Client: The target is a T/G mismatch-specific endonuclease from Pseudomonadota, possibly just one domain: MAAIRSRDTKPELIIRKGLHAQGFRFRLQGRDLPGRPDLVFPKYHALLWVHGCFWHGHSCPLFHWPKSREDFWRAKIGRNQERDAATWAAARAAGWRCGVIWECALKGRGRLSPGHDIDSLACWLSSDAVEFCIEGQWIDNAAYPPA

The starting 76-residue minibinder is: DIFEEDLSLLMRLFEKAKKSNNIEEDLDKLIKVLAKMSDEVIESFLDKIEDLFPEIDYNFRHELEERIREYFAEEN

Folding the sequences together gives this model.
Amino acid sequence: MAAIRSRDTKPELIIRKGLHAQGFRFRLQGRDLPGRPDLVFPKYHALLWVHGCFWHGHSCPLFHWPKSREDFWRAKIGRNQERDAATWAAARAAGWRCGVIWECALKGRGRLSPGHDIDSLACWLSSDAVEFCIEGQWIDNAAYPPA
Amino acid sequence: DIFEEDLSLLMRLFEKAKKSNNIEEDLDKLIKVLAKMSDEVIESFLDKIEDLFPEIDYNFRHELEERIREYFAEEN
């Protein structure tokens, strides 16, 4: 049996397979919508983004500012965060329910149990809540700020 | 002109990795080459591929972002 590597467990595949198993219908990559969401759920009038913690500057233990090219990355990540905020605001103003799943909920030491991410997402989709955010859970044994 | 050649090289490596039977190896090669480029070239490359992300397999996009993180964020 080949060893399972972290690169073989893909966040989008986990989400797609889990949602499909529960009977949810969705469209991938809403190119024609505000912020080009990763998943679109027309029946639930909901949009979902799957954010890489580094690429989007998440306040979690998976994120560290690089020591090389630090000024470049601070500017790039900063622009990404500004775009994320504008995208969220535009989608909400257009009447969409908006959700985000952070990478740290799916991978790494703080990842949630198998299926918990999908169950939480399914619960949100079936609810009246307009916003959704799920992220990894961390033991507070290092000076990391809580989310 | 060197700017254009460097960007063209990165784009060719990117396209090769998208079609690869060994994505891990080809992405590692791309990232190592990317890391040697100027900030200006890196920025232009990232902007260019981000415009393509809606048309690119989501898992490939996520794998690329992960490898950029591994190389740059973890001091490699």

Where does it sit?

Consultant: Mainly its helices 3 and 4 cover a patch of target aromatics, Phe54, Trp55, Phe72 and Trp73, flanked by basic residues including Arg7, Arg69, Lys76 and Arg79. Structures and mutation effects alike are computed, not measured. Each mutant is compared with the parent, the best binder design so far.

Client: Evaluate Glu5→Arg, Ser38→Gln and Tyr58→Leu together: better, worse or equivalent?

Consultant: A better predicted binder, and the new parent. In helix 4, Leu58 keeps tyrosine's packing against target Glu12, Asp38 and Val50 but gives up its hydrogen bond to the Val50 backbone, which binder His62 now supplies. Binder Asp47 gains a salt bridge to target Arg79. Positions 5 and 38 contribute little contact, but no single mutation can be credited.

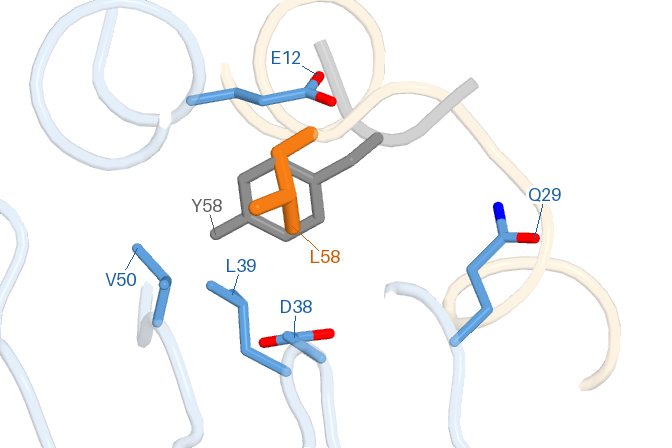
Tyr58→Leu near target Glu12, Asp38 and Val50, with the old side chain gray, the new orange and target residues blue. These views use one predicted model apiece and draw its polar contacts as dashes; the text counts only contacts that most of the models share.

Client: Characterise the outcome of Asn59→Ile.

Consultant: Predicted binding is essentially unchanged, so the parent stays. This helix 4 position rests against target Lys10, and isoleucine also reaches Leu13. The extra hydrophobic contact brings no evident benefit.

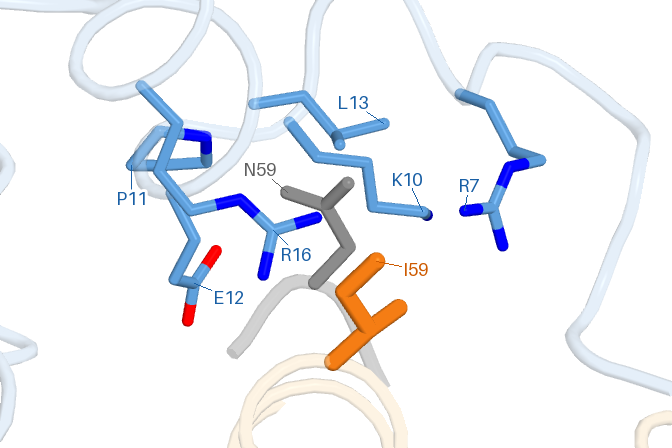
Asn59→Ile with target Lys10 and Leu13.

Client: Is the binder worse with Asn59→Ile plus Ile68→Leu?

Consultant: No, it is predicted to bind about the same, and neither is kept. Ile59 now trades target Lys10 for Leu13. Further along helix 4, Ile68 touches target Trp55 and Trp73, whereas leucine touches only Trp55. Either hydrophobic shape seems tolerated.

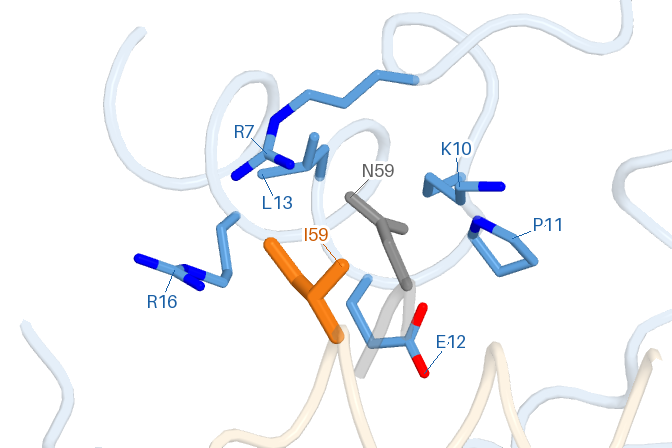
Asn59→Ile in the double mutant, with target Lys10 and Leu13.

Client: Is Leu46→Pro with Glu63→Leu tighter or looser than the parent?

Consultant: Much looser, by prediction. Leu46 in helix 3 nestles against target Trp55, Phe72, Trp73 and Lys76; proline retains only Trp55, and binder Glu50 loses its salt bridge to Lys76. Position 63 loses a faint contact with target Lys10. Proline plausibly distorts the helix as well as shedding packing, though the mutations aren't separated.

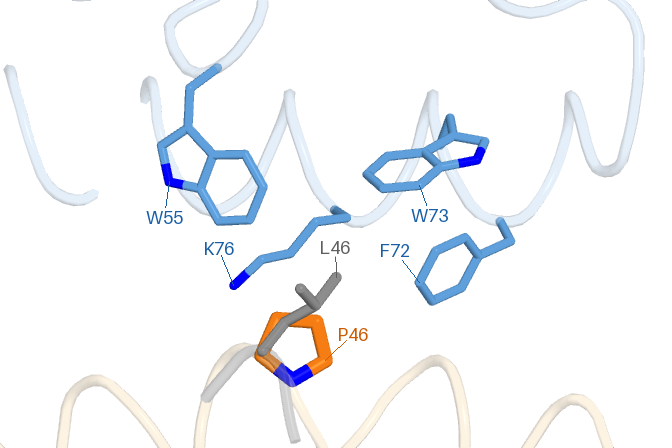
Leu46→Pro with target Trp55, Phe72, Trp73 and Lys76.

Client: How do you evaluate Lys36→Leu, Met37→Tyr and Ala73→Asp?

Consultant: A far worse predicted binder, with no reliable placement on the target. In the parent, Lys36 grazes target Arg69, the backbone of loop residue Met37 hydrogen-bonds to it, and Ala73 lies against target Pro66. A charge may suit that last, nonpolar contact poorly, but any of the three could be responsible.

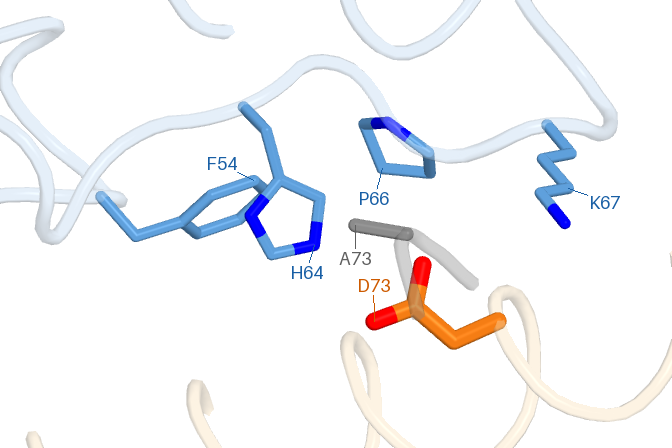
Ala73→Asp with target Phe54, His64, Pro66 and Lys67.

Client: Characterise Leu46→Val, Asp51→Ser and Glu63→Asp.

Consultant: Predicted binding is severely impaired, and the binder's position becomes uncertain. Valine is shorter than leucine and less suited to a helix, so it may underfill the aromatic patch. The parent's Asp51 makes a backbone hydrogen bond with target Arg36, and Glu63 only brushes Lys10. Their shares of the loss are unknown.

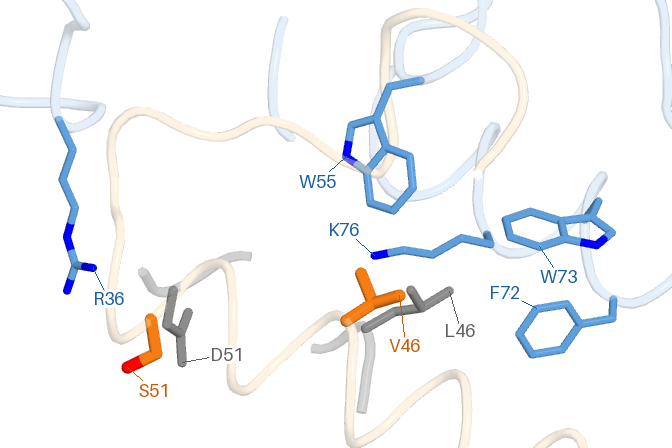
Leu46→Val and Asp51→Ser overlaid on the parent's pose, with target Arg36, Trp55, Phe72 and Trp73.

Client: Is it a worse binder after Glu65→Lys?

Consultant: No, it is predicted to bind better, and becomes the parent. Both side chains lie against target Trp55. Binder Arg61 switches its salt bridge from target Asp38 to Glu12, and His62 hydrogen-bonds to the backbone of target Arg7 and Thr9, although Leu46 loses both tryptophans. Lysine may suit the aromatic ring better than a carboxylate does, or help helix 4 settle differently.

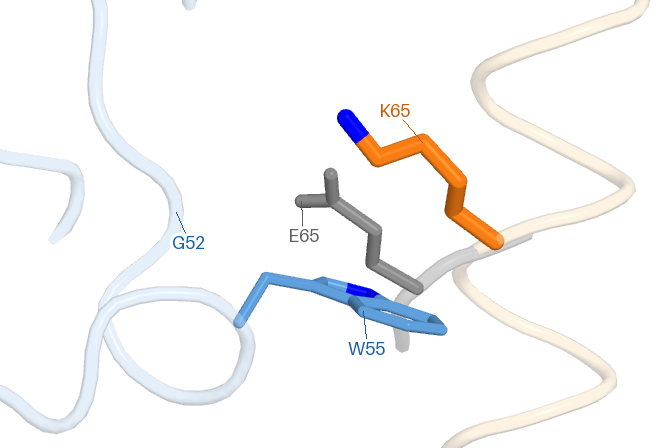
Glu65→Lys with target Gly52 and Trp55.

Client: Tighter or looser with Ala73→Met and Glu75→His?

Consultant: Far looser in the prediction, with no dependable pose. Ala73 now sits against target Phe54, while Glu75, in the binder's tail, has no lasting contact. Methionine may crowd that spot, though it isn't tested alone.

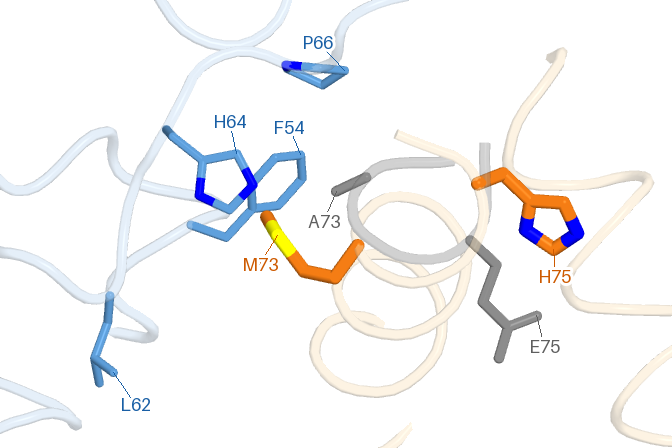
Ala73→Met and Glu75→His with target Phe54, His64 and Pro66.

Client: Evaluate Ile42→Leu, His62→Tyr and Asn76→His.

Consultant: A much worse predicted binder, whose placement is unresolved. Ile42 in helix 3 packs against target Arg69 and Phe72, while Asn76 skims target Lys67 and Ser68. Bulkier tyrosine might disrupt His62's hydrogen bonds to the target backbone, but the blame can't be divided.

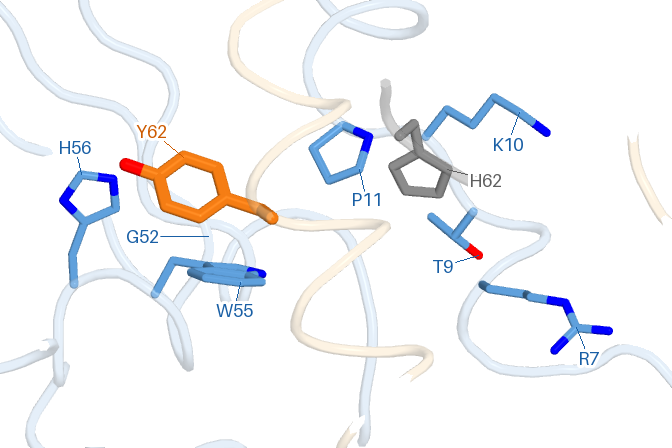
His62→Tyr overlaid on the parent's pose, with target Arg7, Thr9 and Lys10.

Client: What is the outcome of Lys36→Trp with Asp39→Glu?

Consultant: Greatly impaired predicted binding, without a trustworthy pose. Asp39, early in helix 3, forms a salt bridge with target Arg69 and touches Phe72. Glutamate keeps the charge but may overreach; alternatively, tryptophan may be too bulky where Lys36 just meets that arginine.

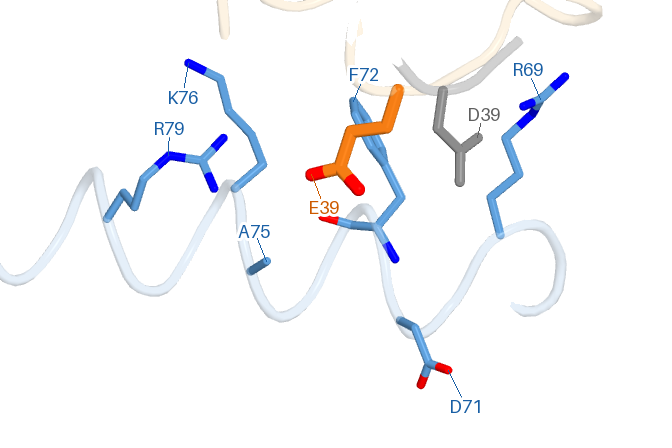
Asp39→Glu overlaid on the parent's pose, with target Arg69 and Phe72.

Client: Is the binder worse after Glu43→Asp alone?

Consultant: Yes, it is predicted to bind far worse, and no convincing complex emerges. Glu43 in helix 3 lies across target Phe72 and pairs with Arg79. Aspartate has the same charge but one less methylene, so reach probably matters, perhaps along with its weaker preference for helices.

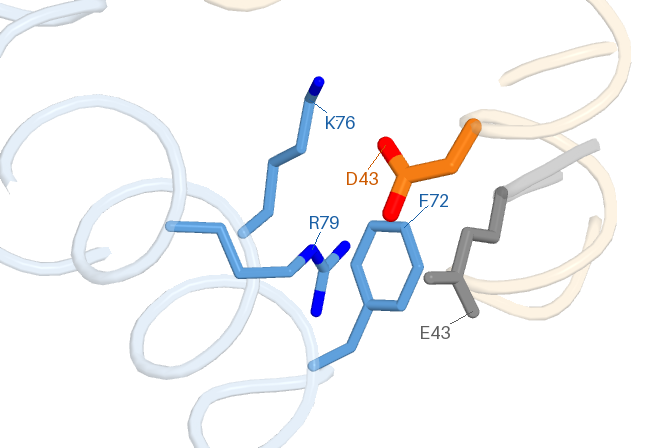
Glu43→Asp overlaid on the parent's pose, with target Phe72, Lys76 and Arg79.

Client: Is Arg69→Pro with Asn76→Gln tighter or looser?

Consultant: Predicted to be tighter, and it becomes the parent. Binder Arg69, in helix 4, touches target Phe54 but sits near the like-charged Lys107. Proline removes that charge and contacts both Phe54 and Trp55. Binder Phe72 gains backbone hydrogen bonds with target Lys67 and Ser68, and Leu46 regains Trp73, while Ala73 leaves Phe54. Gln76 only grazes target Ser68, so proline is the likelier cause, though unproven.

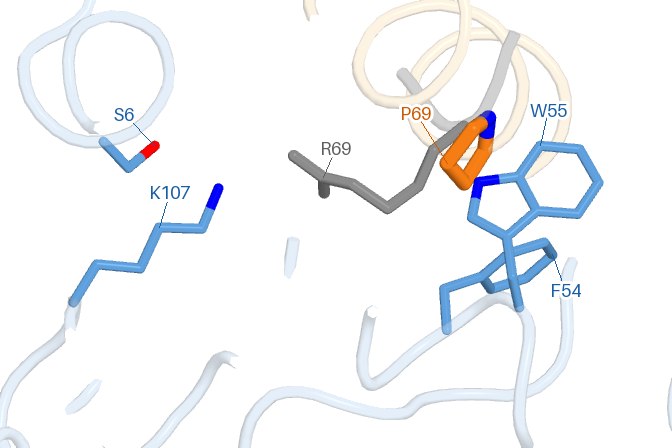
Arg69→Pro with target Phe54, Trp55 and Lys107.

Client: How do Asp39→Glu, Leu58→Pro and His62→Tyr compare with that parent?

Consultant: They give a far worse predicted binder with no settled placement. Three contacts are at stake: Asp39 with target Arg69, Leu58 with target Glu12 and Leu13, and His62 with the target backbone at Arg7 and Thr9. This mutant can't show which matters most.

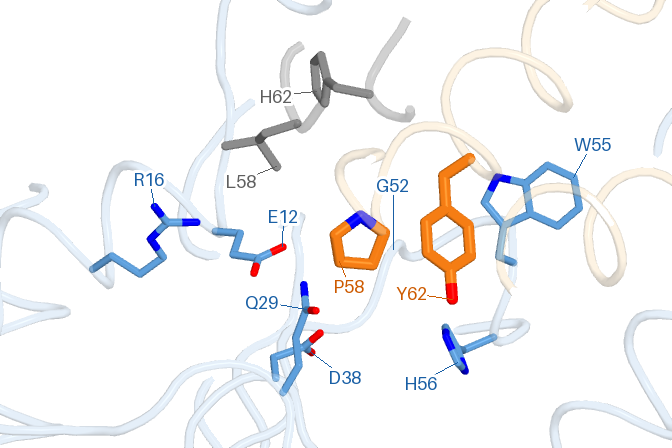
Leu58→Pro and His62→Tyr overlaid on the parent's pose, with target Glu12, Arg16 and Trp55.

Client: Characterise Asn22→Asp.

Consultant: Predicted binding is sharply impaired. Neither residue at this loop position keeps contact with the target. Yet binder His62 loses both backbone hydrogen bonds and Glu63 its salt bridge to target Arg7, while Asp47 gains one to Arg79. The contacts don't explain this distant effect.

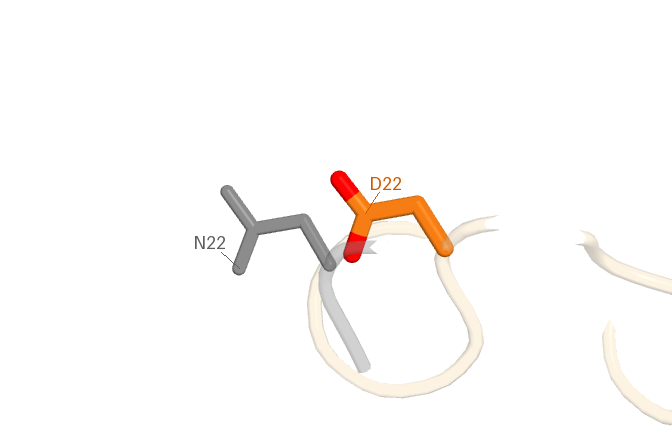
Asn22→Asp, with no target residue near enough to draw.

Client: Is it a worse binder with Leu58→Pro by itself?

Consultant: Yes, far worse in the prediction, and its pose is uncertain. Leucine and tyrosine both pack against target Glu12; proline probably lacks their reach and constrains the start of helix 4. This mutation could alone account for the loss in the triple mutant containing it.

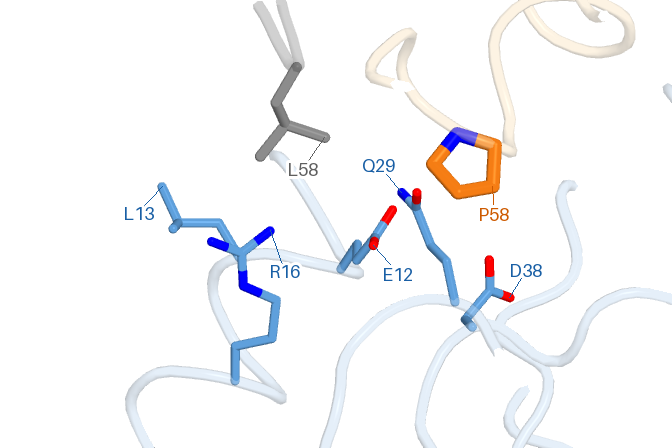
Leu58→Pro overlaid on the parent's pose, with target Glu12 and Leu13.

Client: Tighter or looser with Pro69→Met and Glu75→Asn?

Consultant: Expected to be much looser, with no credible placement. Methionine replaces the ring lying against target Phe54 and Trp55, and asparagine removes a charge that brushes target Lys67. Arginine at binder position 69 allows a pose, so losing proline isn't an obvious full explanation.

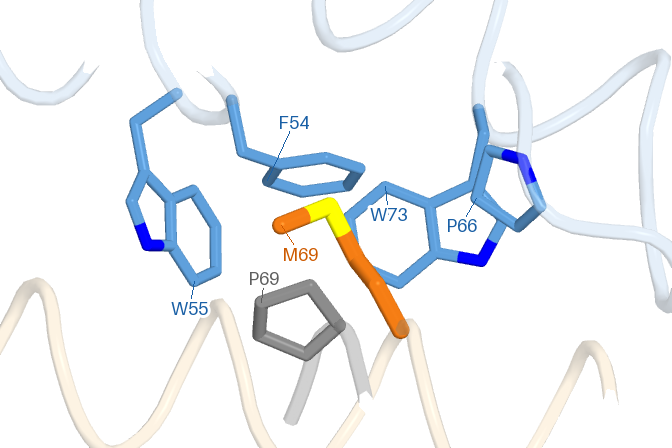
Pro69→Met overlaid on the parent's pose, with target Phe54 and Trp55.

Client: Which design is best overall?

Consultant: The one carrying Glu5→Arg, Ser38→Gln, Tyr58→Leu, Glu65→Lys, Arg69→Pro and Asn76→Gln. It is predicted to bind far better than the start, with a confidently modelled interface: DIFERDLSLLMRLFEKAKKSNNIEEDLDKLIKVLAKMQDEVIESFLDKIEDLFPEIDLNFRHELKERIPEYFAEEQ

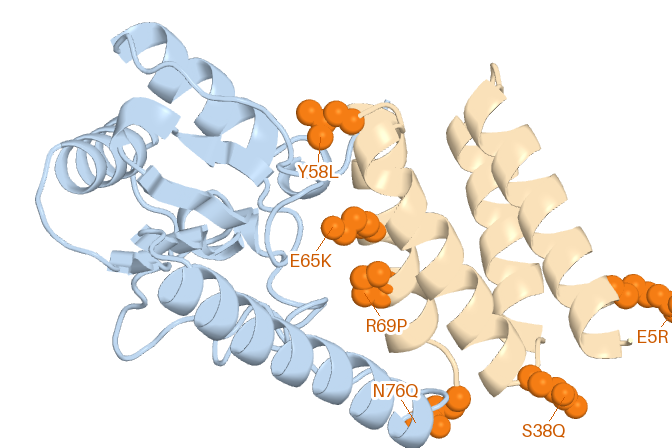
The final complex, target pale blue and binder pale orange, with changed side chains as orange spheres.

Client: So what does this target want?

Consultant: The predictions favor hydrophobic side chains on its aromatic patch, from binder Ile42, Leu46, Ile68, Pro69 and Phe72, with lysine rather than glutamate at 65 against target Trp55. Around that, they favor binder acids facing the basic rim: Asp39 to target Arg69, a full-length Glu43 to Arg79, Asp47 and Glu50 to Lys76, and Glu63 to Arg7. Binder Leu58 supplies packing, and His62 hydrogen bonds to the target backbone. Binder positions 59 and 68 allow some variation.

They disfavor aspartate at binder positions 43 and 22 and proline at 58. Less certainly, since these come only in combinations, they argue against shrinking Leu46, lengthening Asp39, putting tyrosine at 62, or enlarging Ala73.